# Reading a nanobody interface on a DUF1737 protein

The surface this nanobody covers is a helix, with neighbouring strand and loop residues and a patch near the C-terminus, on a bacterial DUF1737 domain-containing protein.

Target: MNEKQRVYRFLTGVDDATFCHRVTEALSKGWELHGSPSYAYDAEARVMKCGQAVTKLVEPFEYSRDVVLGEL

Starting nanobody: QVQLQESGGGLVQAGGSLRLSCKASGIELSSAFATWYRQAPGKERELVALISTSGFTYTVDSVKGRFTISRDNVQNTVYLEMNNLKPEDTAVYYCNAISDDDDEDYWGQGTQVTVSS

The target helix presents Thr18, His21, Arg22, Glu25 and Lys29. Nearby lie its strand residue Arg9 and its C-terminal Val68, Gly70 and Glu71.

Every structure and binding change here is a computed prediction, not an observation. Each round mutates the template, the best design so far, and is judged against it. Mutated residues always belong to the nanobody, and the residues they contact belong to the target. Numbering is sequential along each chain, rather than by an antibody scheme.

## The helix face and the strand beside it

Problem: In round 1, is the predicted effect on affinity of isoleucine in place of Tyr58 and asparagine in place of Asp103 positive, negative, or null?

Solution: Negative. In CDR2, Ile58 keeps His21 but loses Ala17. In CDR3, Asn103 trades salt bridges with Arg9 and Arg22 for hydrogen bonds to Arg22 and the Phe10 backbone, perhaps a poor exchange on this positively charged patch.

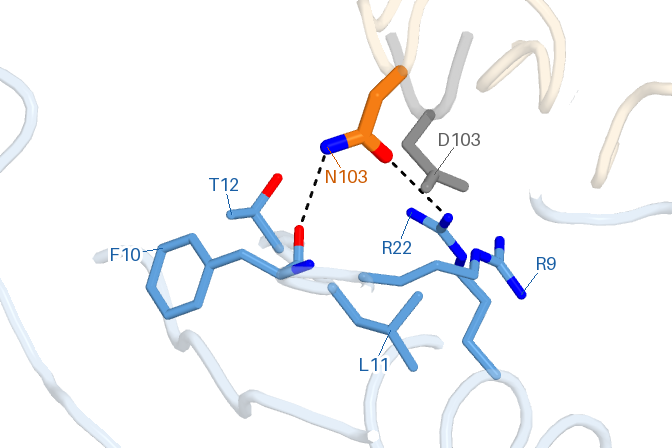
Asparagine (orange) in place of Asp103 (gray), with target residues in blue, including Arg9, Phe10 and Arg22. Dashes in these pictures mark polar contacts in a single prediction; only those that persist from model to model count as bonds in the text.

Problem: Does predicted binding go up, down, or stay flat with glutamine in place of Phe33 and tryptophan in place of Asp103?

Solution: Down. In CDR1, Gln33 hydrogen-bonds to the Thr18 backbone but gives up the ring's packing on His21 and Arg22. Trp103 lies against Phe10, without the aspartate's salt bridges. Either loss could be responsible.

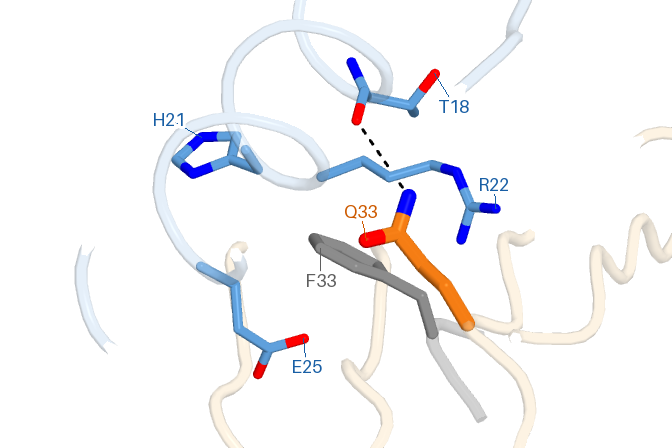
Glutamine in place of Phe33, near target Thr18, His21 and Arg22.

Problem: Is any binding penalty predicted from serine in place of Glu28 and valine in place of Phe56?

Solution: None, and no bonus either, so the template stays. Position 28 in CDR1 makes no lasting contact either way. Val56 in CDR2 loses the ring's contact with His21, which appears dispensable.

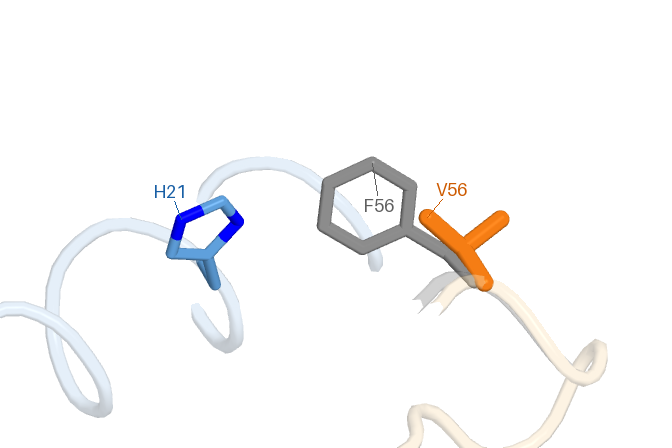
Valine in place of Phe56, near target His21.

Problem: Are phenylalanine in place of Leu50 and glutamate in place of Asp105 predicted to strengthen or weaken binding?

Solution: Strengthen it, and both enter the template. In CDR2, Phe50 meets Thr18 and His21 as leucine does, but a broad ring may cover them better. The longer Glu105 in CDR3 reaches Lys49 for a salt bridge, and the nanobody's Asp100 gains one with Arg22.

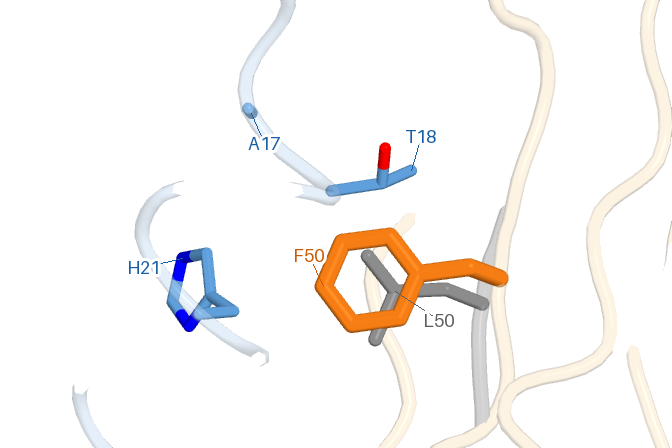
Phenylalanine in place of Leu50, beside target Thr18 and His21.

Problem: What do leucine in place of Phe50 and asparagine in place of Asp100 do to modelled binding?

Solution: They impair it. Leu50 keeps the same partners with a smaller side chain. In CDR3, Asn100 hydrogen-bonds to Arg9 and touches Gly70, but lacks the charge that pairs aspartate with Arg9, Arg22 and Lys29.

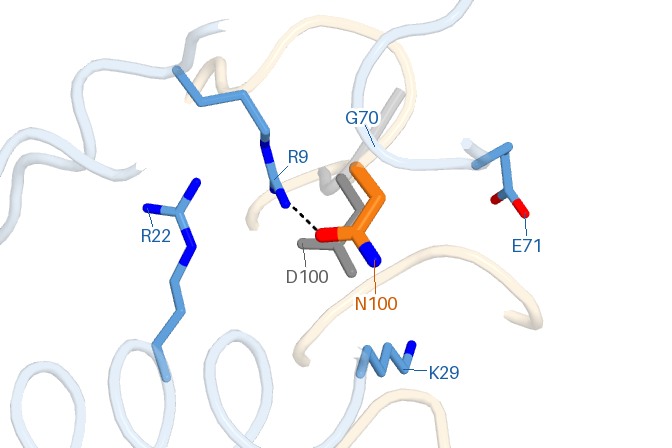
Asparagine in place of Asp100, among target Arg9, Arg22 and Lys29.

Problem: Are threonine in place of Ser52 and tyrosine in place of Asp100 expected to be affinity-enhancing or affinity-reducing?

Solution: Neither, and the template stands. In CDR2, Thr52 only grazes Glu25, losing serine's hydrogen bond. Tyr100 rests against Arg9, Lys29 and Gly70 and hydrogen-bonds to Arg9 and Trp31, which may compensate for the missing salt bridges.

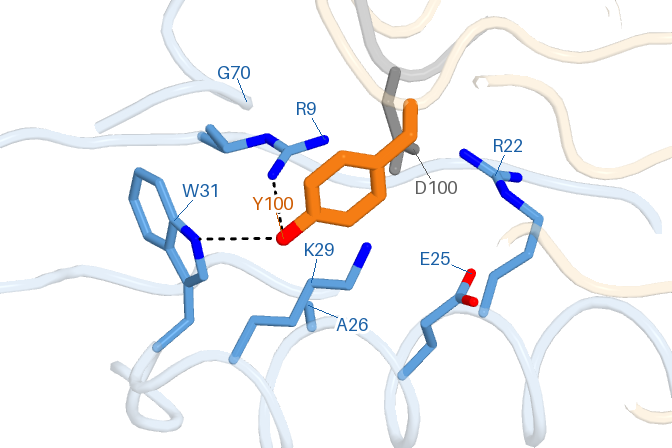
Tyrosine in place of Asp100, among target Arg9, Lys29, Trp31 and Gly70.

## Around the target's His21 and Glu25

Problem: In round 7, is the predicted effect of leucine in place of Phe33 and glutamate in place of Asp101 positive, negative, or null?

Solution: Null, so neither is kept. Leu33 lets go of His21 and Glu25 but holds Arg22 and adds Thr18, apparently an adequate substitute. Glu101 in CDR3, like aspartate, touches Val68 and sits near the similarly charged Glu71.

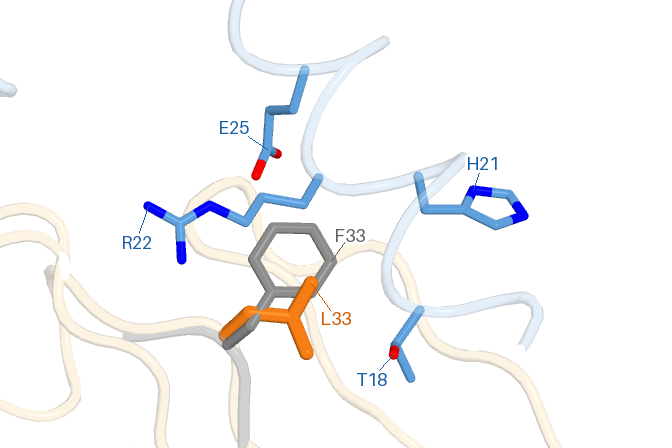
Leucine in place of Phe33, beside target Thr18 and Arg22.

Problem: Up, down, or flat: where do tryptophan in place of Phe33 and aspartate in place of Ser54 take predicted binding?

Solution: Down. Trp33 adds a hydrogen bond to Glu25, but the nanobody's Ser52 loses its own. In CDR2, Asp54 replaces serine's hydrogen bonds to Glu25 with a negative charge that probably repels it.

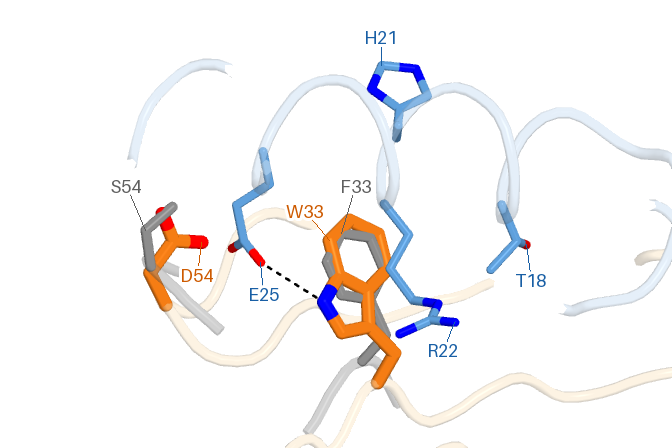
Tryptophan in place of Phe33 and aspartate in place of Ser54, near target His21 and Glu25.

Problem: Any predicted binding penalty from leucine in place of Phe50 and proline in place of Glu104?

Solution: Yes, a penalty. Leu50 still meets Thr18 and His21, and position 104 in CDR3 has no stable contact before or after. However, the nanobody's Asp100 loses its bridges to Arg9 and Arg22. Proline may reshape the loop, or the ring at 50 may be missed.

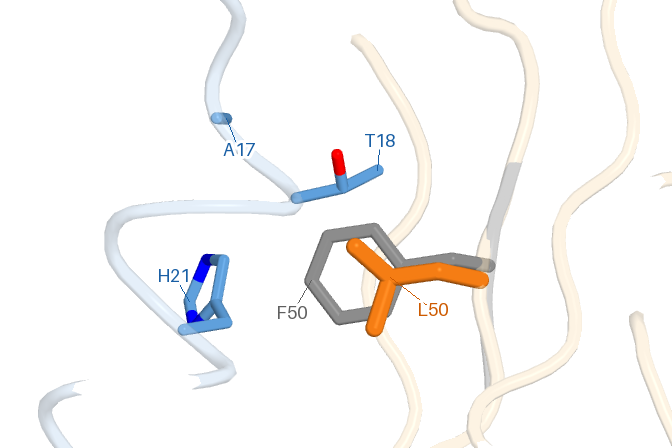
Leucine in place of Phe50, beside target Thr18 and His21.

Problem: Are tryptophan in place of Phe33 and leucine in place of Tyr58 predicted to strengthen or weaken binding?

Solution: Weaken it. Position 58 merely swaps a faint contact with Ala17 for one with His21. Trp33 again bonds to Glu25, while the nanobody's Ser52 and the backbone of its Thr53 lose their bonds there, suggesting that the larger ring crowds CDR2.

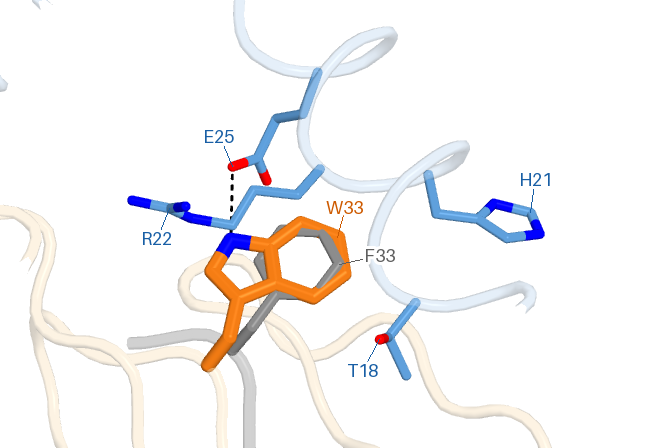
Tryptophan in place of Phe33, beside target His21, Arg22 and Glu25.

## The helix end and the C-terminal patch

Problem: In round 11, what do leucine in place of Ser54 and leucine in place of Asp101 do to modelled binding?

Solution: They enhance it, and both join the template. Leu54 keeps the backbone hydrogen bond to Glu25 and nestles against Glu25 and Lys29. Leu101 removes a negative charge beside Glu71, contacts Val68 and Glu71, and bonds backbone to backbone with Gly70. Charged side chains have hydrocarbon stems, which may explain why leucine suits both sites. The gain comes despite Glu105 losing its bridge to target Lys49.

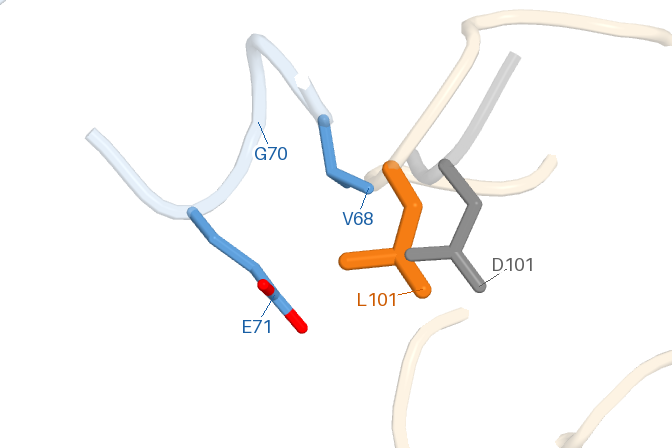
Leucine in place of Asp101, beside target Val68, Gly70 and Glu71.

Problem: Are tryptophan in place of Phe33 and aspartate in place of Phe56 expected to be affinity-enhancing or affinity-reducing?

Solution: Strongly reducing. Trp33 extends its packing to Glu25, Asp56 loses a marginal contact with that residue, and the nanobody's Asp100 and Leu101 lose backbone bonds to Arg9 and Gly70. Bulk at 33 and extra negative charge near Glu25 are both plausible causes.

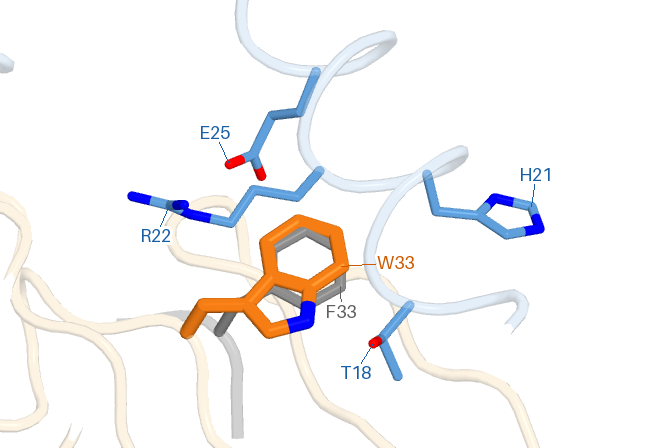
Tryptophan in place of Phe33, near target His21, Arg22 and Glu25.

Problem: Is the predicted effect of valine in place of Phe56 and asparagine in place of Asp102 positive, negative, or null?

Solution: Positive, and both are carried forward. Val56 drops a glancing contact with Glu25, and position 102 in CDR3 has no persistent partner either way. The contacts do not explain this gain.

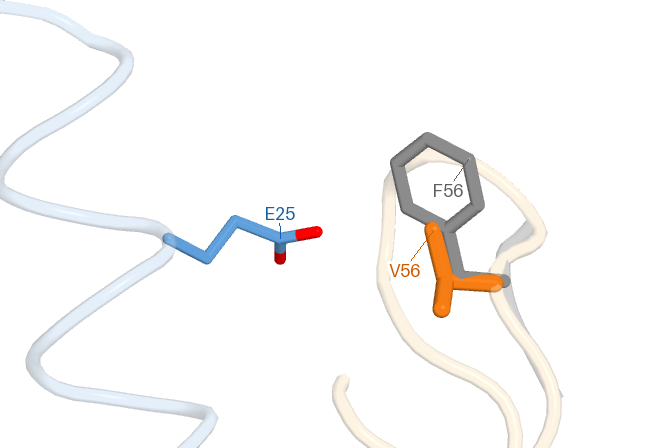
Valine in place of Phe56, near target Glu25.

Problem: With isoleucine in place of Phe33 and aspartate in place of Leu54, is predicted binding up, down, or flat?

Solution: Far down. Ile33 touches only Thr18, abandoning His21, Arg22 and Glu25. Asp54 loses leucine's packing and backbone bond and puts like charge beside Glu25. The nanobody's Ser52 and Thr53 also lose hydrogen bonds to Glu25 and Lys29, respectively.

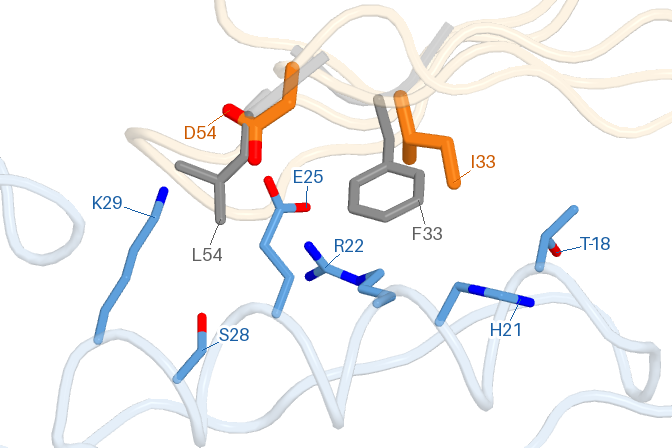
Isoleucine in place of Phe33 and aspartate in place of Leu54, along target Thr18, Glu25 and Lys29.

Problem: Any predicted binding penalty from leucine in place of Phe50 and aspartate in place of Leu101?

Solution: Yes, a penalty. Leu50 again retains Thr18 and His21. Asp101 keeps Val68 but loses the Gly70 backbone bond and brings negative charge back beside Glu71, where it is probably unwelcome.

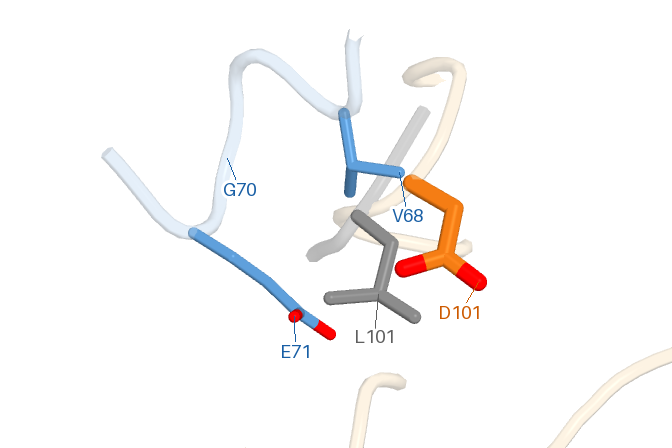
Aspartate in place of Leu101, beside target Val68, Gly70 and Glu71.

Problem: Are isoleucine in place of Phe33 and serine in place of Leu54 predicted to strengthen or weaken binding?

Solution: Weaken it. Ile33 again reaches only Thr18, while Ser54 hydrogen-bonds to Glu25 without leucine's packing. The drop is smaller than with Ile33 and Asp54. Those designs differ only at 54, so serine is favored over aspartate there, probably because it avoids repelling Glu25.

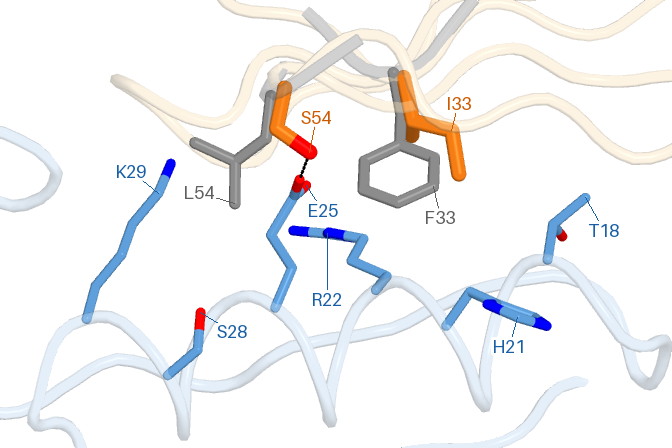
Isoleucine in place of Phe33 and serine in place of Leu54, along target Thr18, Glu25 and Lys29.

Problem: What do phenylalanine in place of Tyr58 and glutamate in place of Leu101 do to modelled binding?

Solution: They impair it. Phe58, lacking the hydroxyl, no longer holds Ala17. Glu101 keeps Val68 but, like aspartate, loses its Gly70 bond and puts like charge near Glu71.

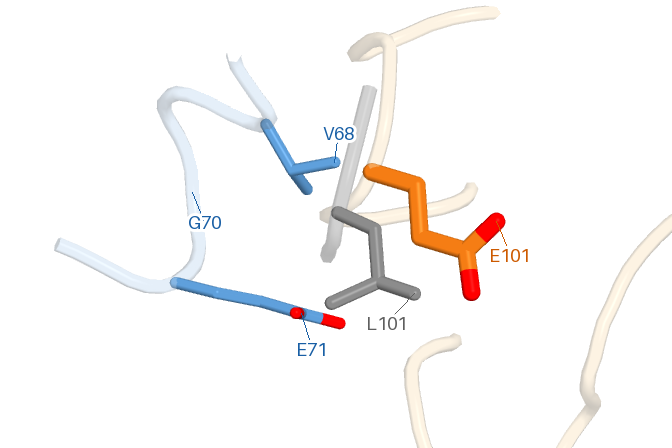
Glutamate in place of Leu101, beside target Val68, Gly70 and Glu71.

## What this target wants

The best design comes from round 13, the one that adds Val56 and Asn102 to Phe50, Glu105, Leu54 and Leu101. It is predicted to bind far better than the start, with a confidently modelled interface.

Final nanobody: QVQLQESGGGLVQAGGSLRLSCKASGIELSSAFATWYRQAPGKERELVAFISTLGVTYTVDSVKGRFTISRDNVQNTVYLEMNNLKPEDTAVYYCNAISDLNDEEYWGQGTQVTVSS

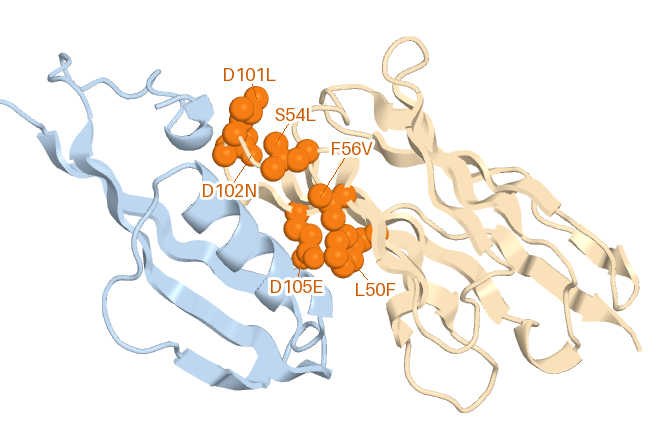
The final complex, with the target pale blue, the nanobody pale orange and side chains that differ from the start as orange spheres.

Because the mutations come in pairs, most individual preferences are inferences. Against the target helix, the predictions favor phenylalanine at nanobody positions 33 and 50, though leucine appears tolerable at 33. The nanobody's Tyr58 covers Ala17, its Ile98 meets Arg22, and its framework Tyr37 and Leu47 rest against Asp16.

Around target Glu25 and Lys29, they favor small hydrogen-bonding side chains, Ser52 and Thr53, beside a nonpolar Leu54. Target Arg9 suits aspartates at 100 and 103, although tyrosine may serve at 100. The target's C-terminal patch suits leucine at 101.

The predictions argue against tryptophan or isoleucine at 33, a return to leucine at 50, and acidic side chains at 54, 56 or 101, near the target's Glu25 and Glu71.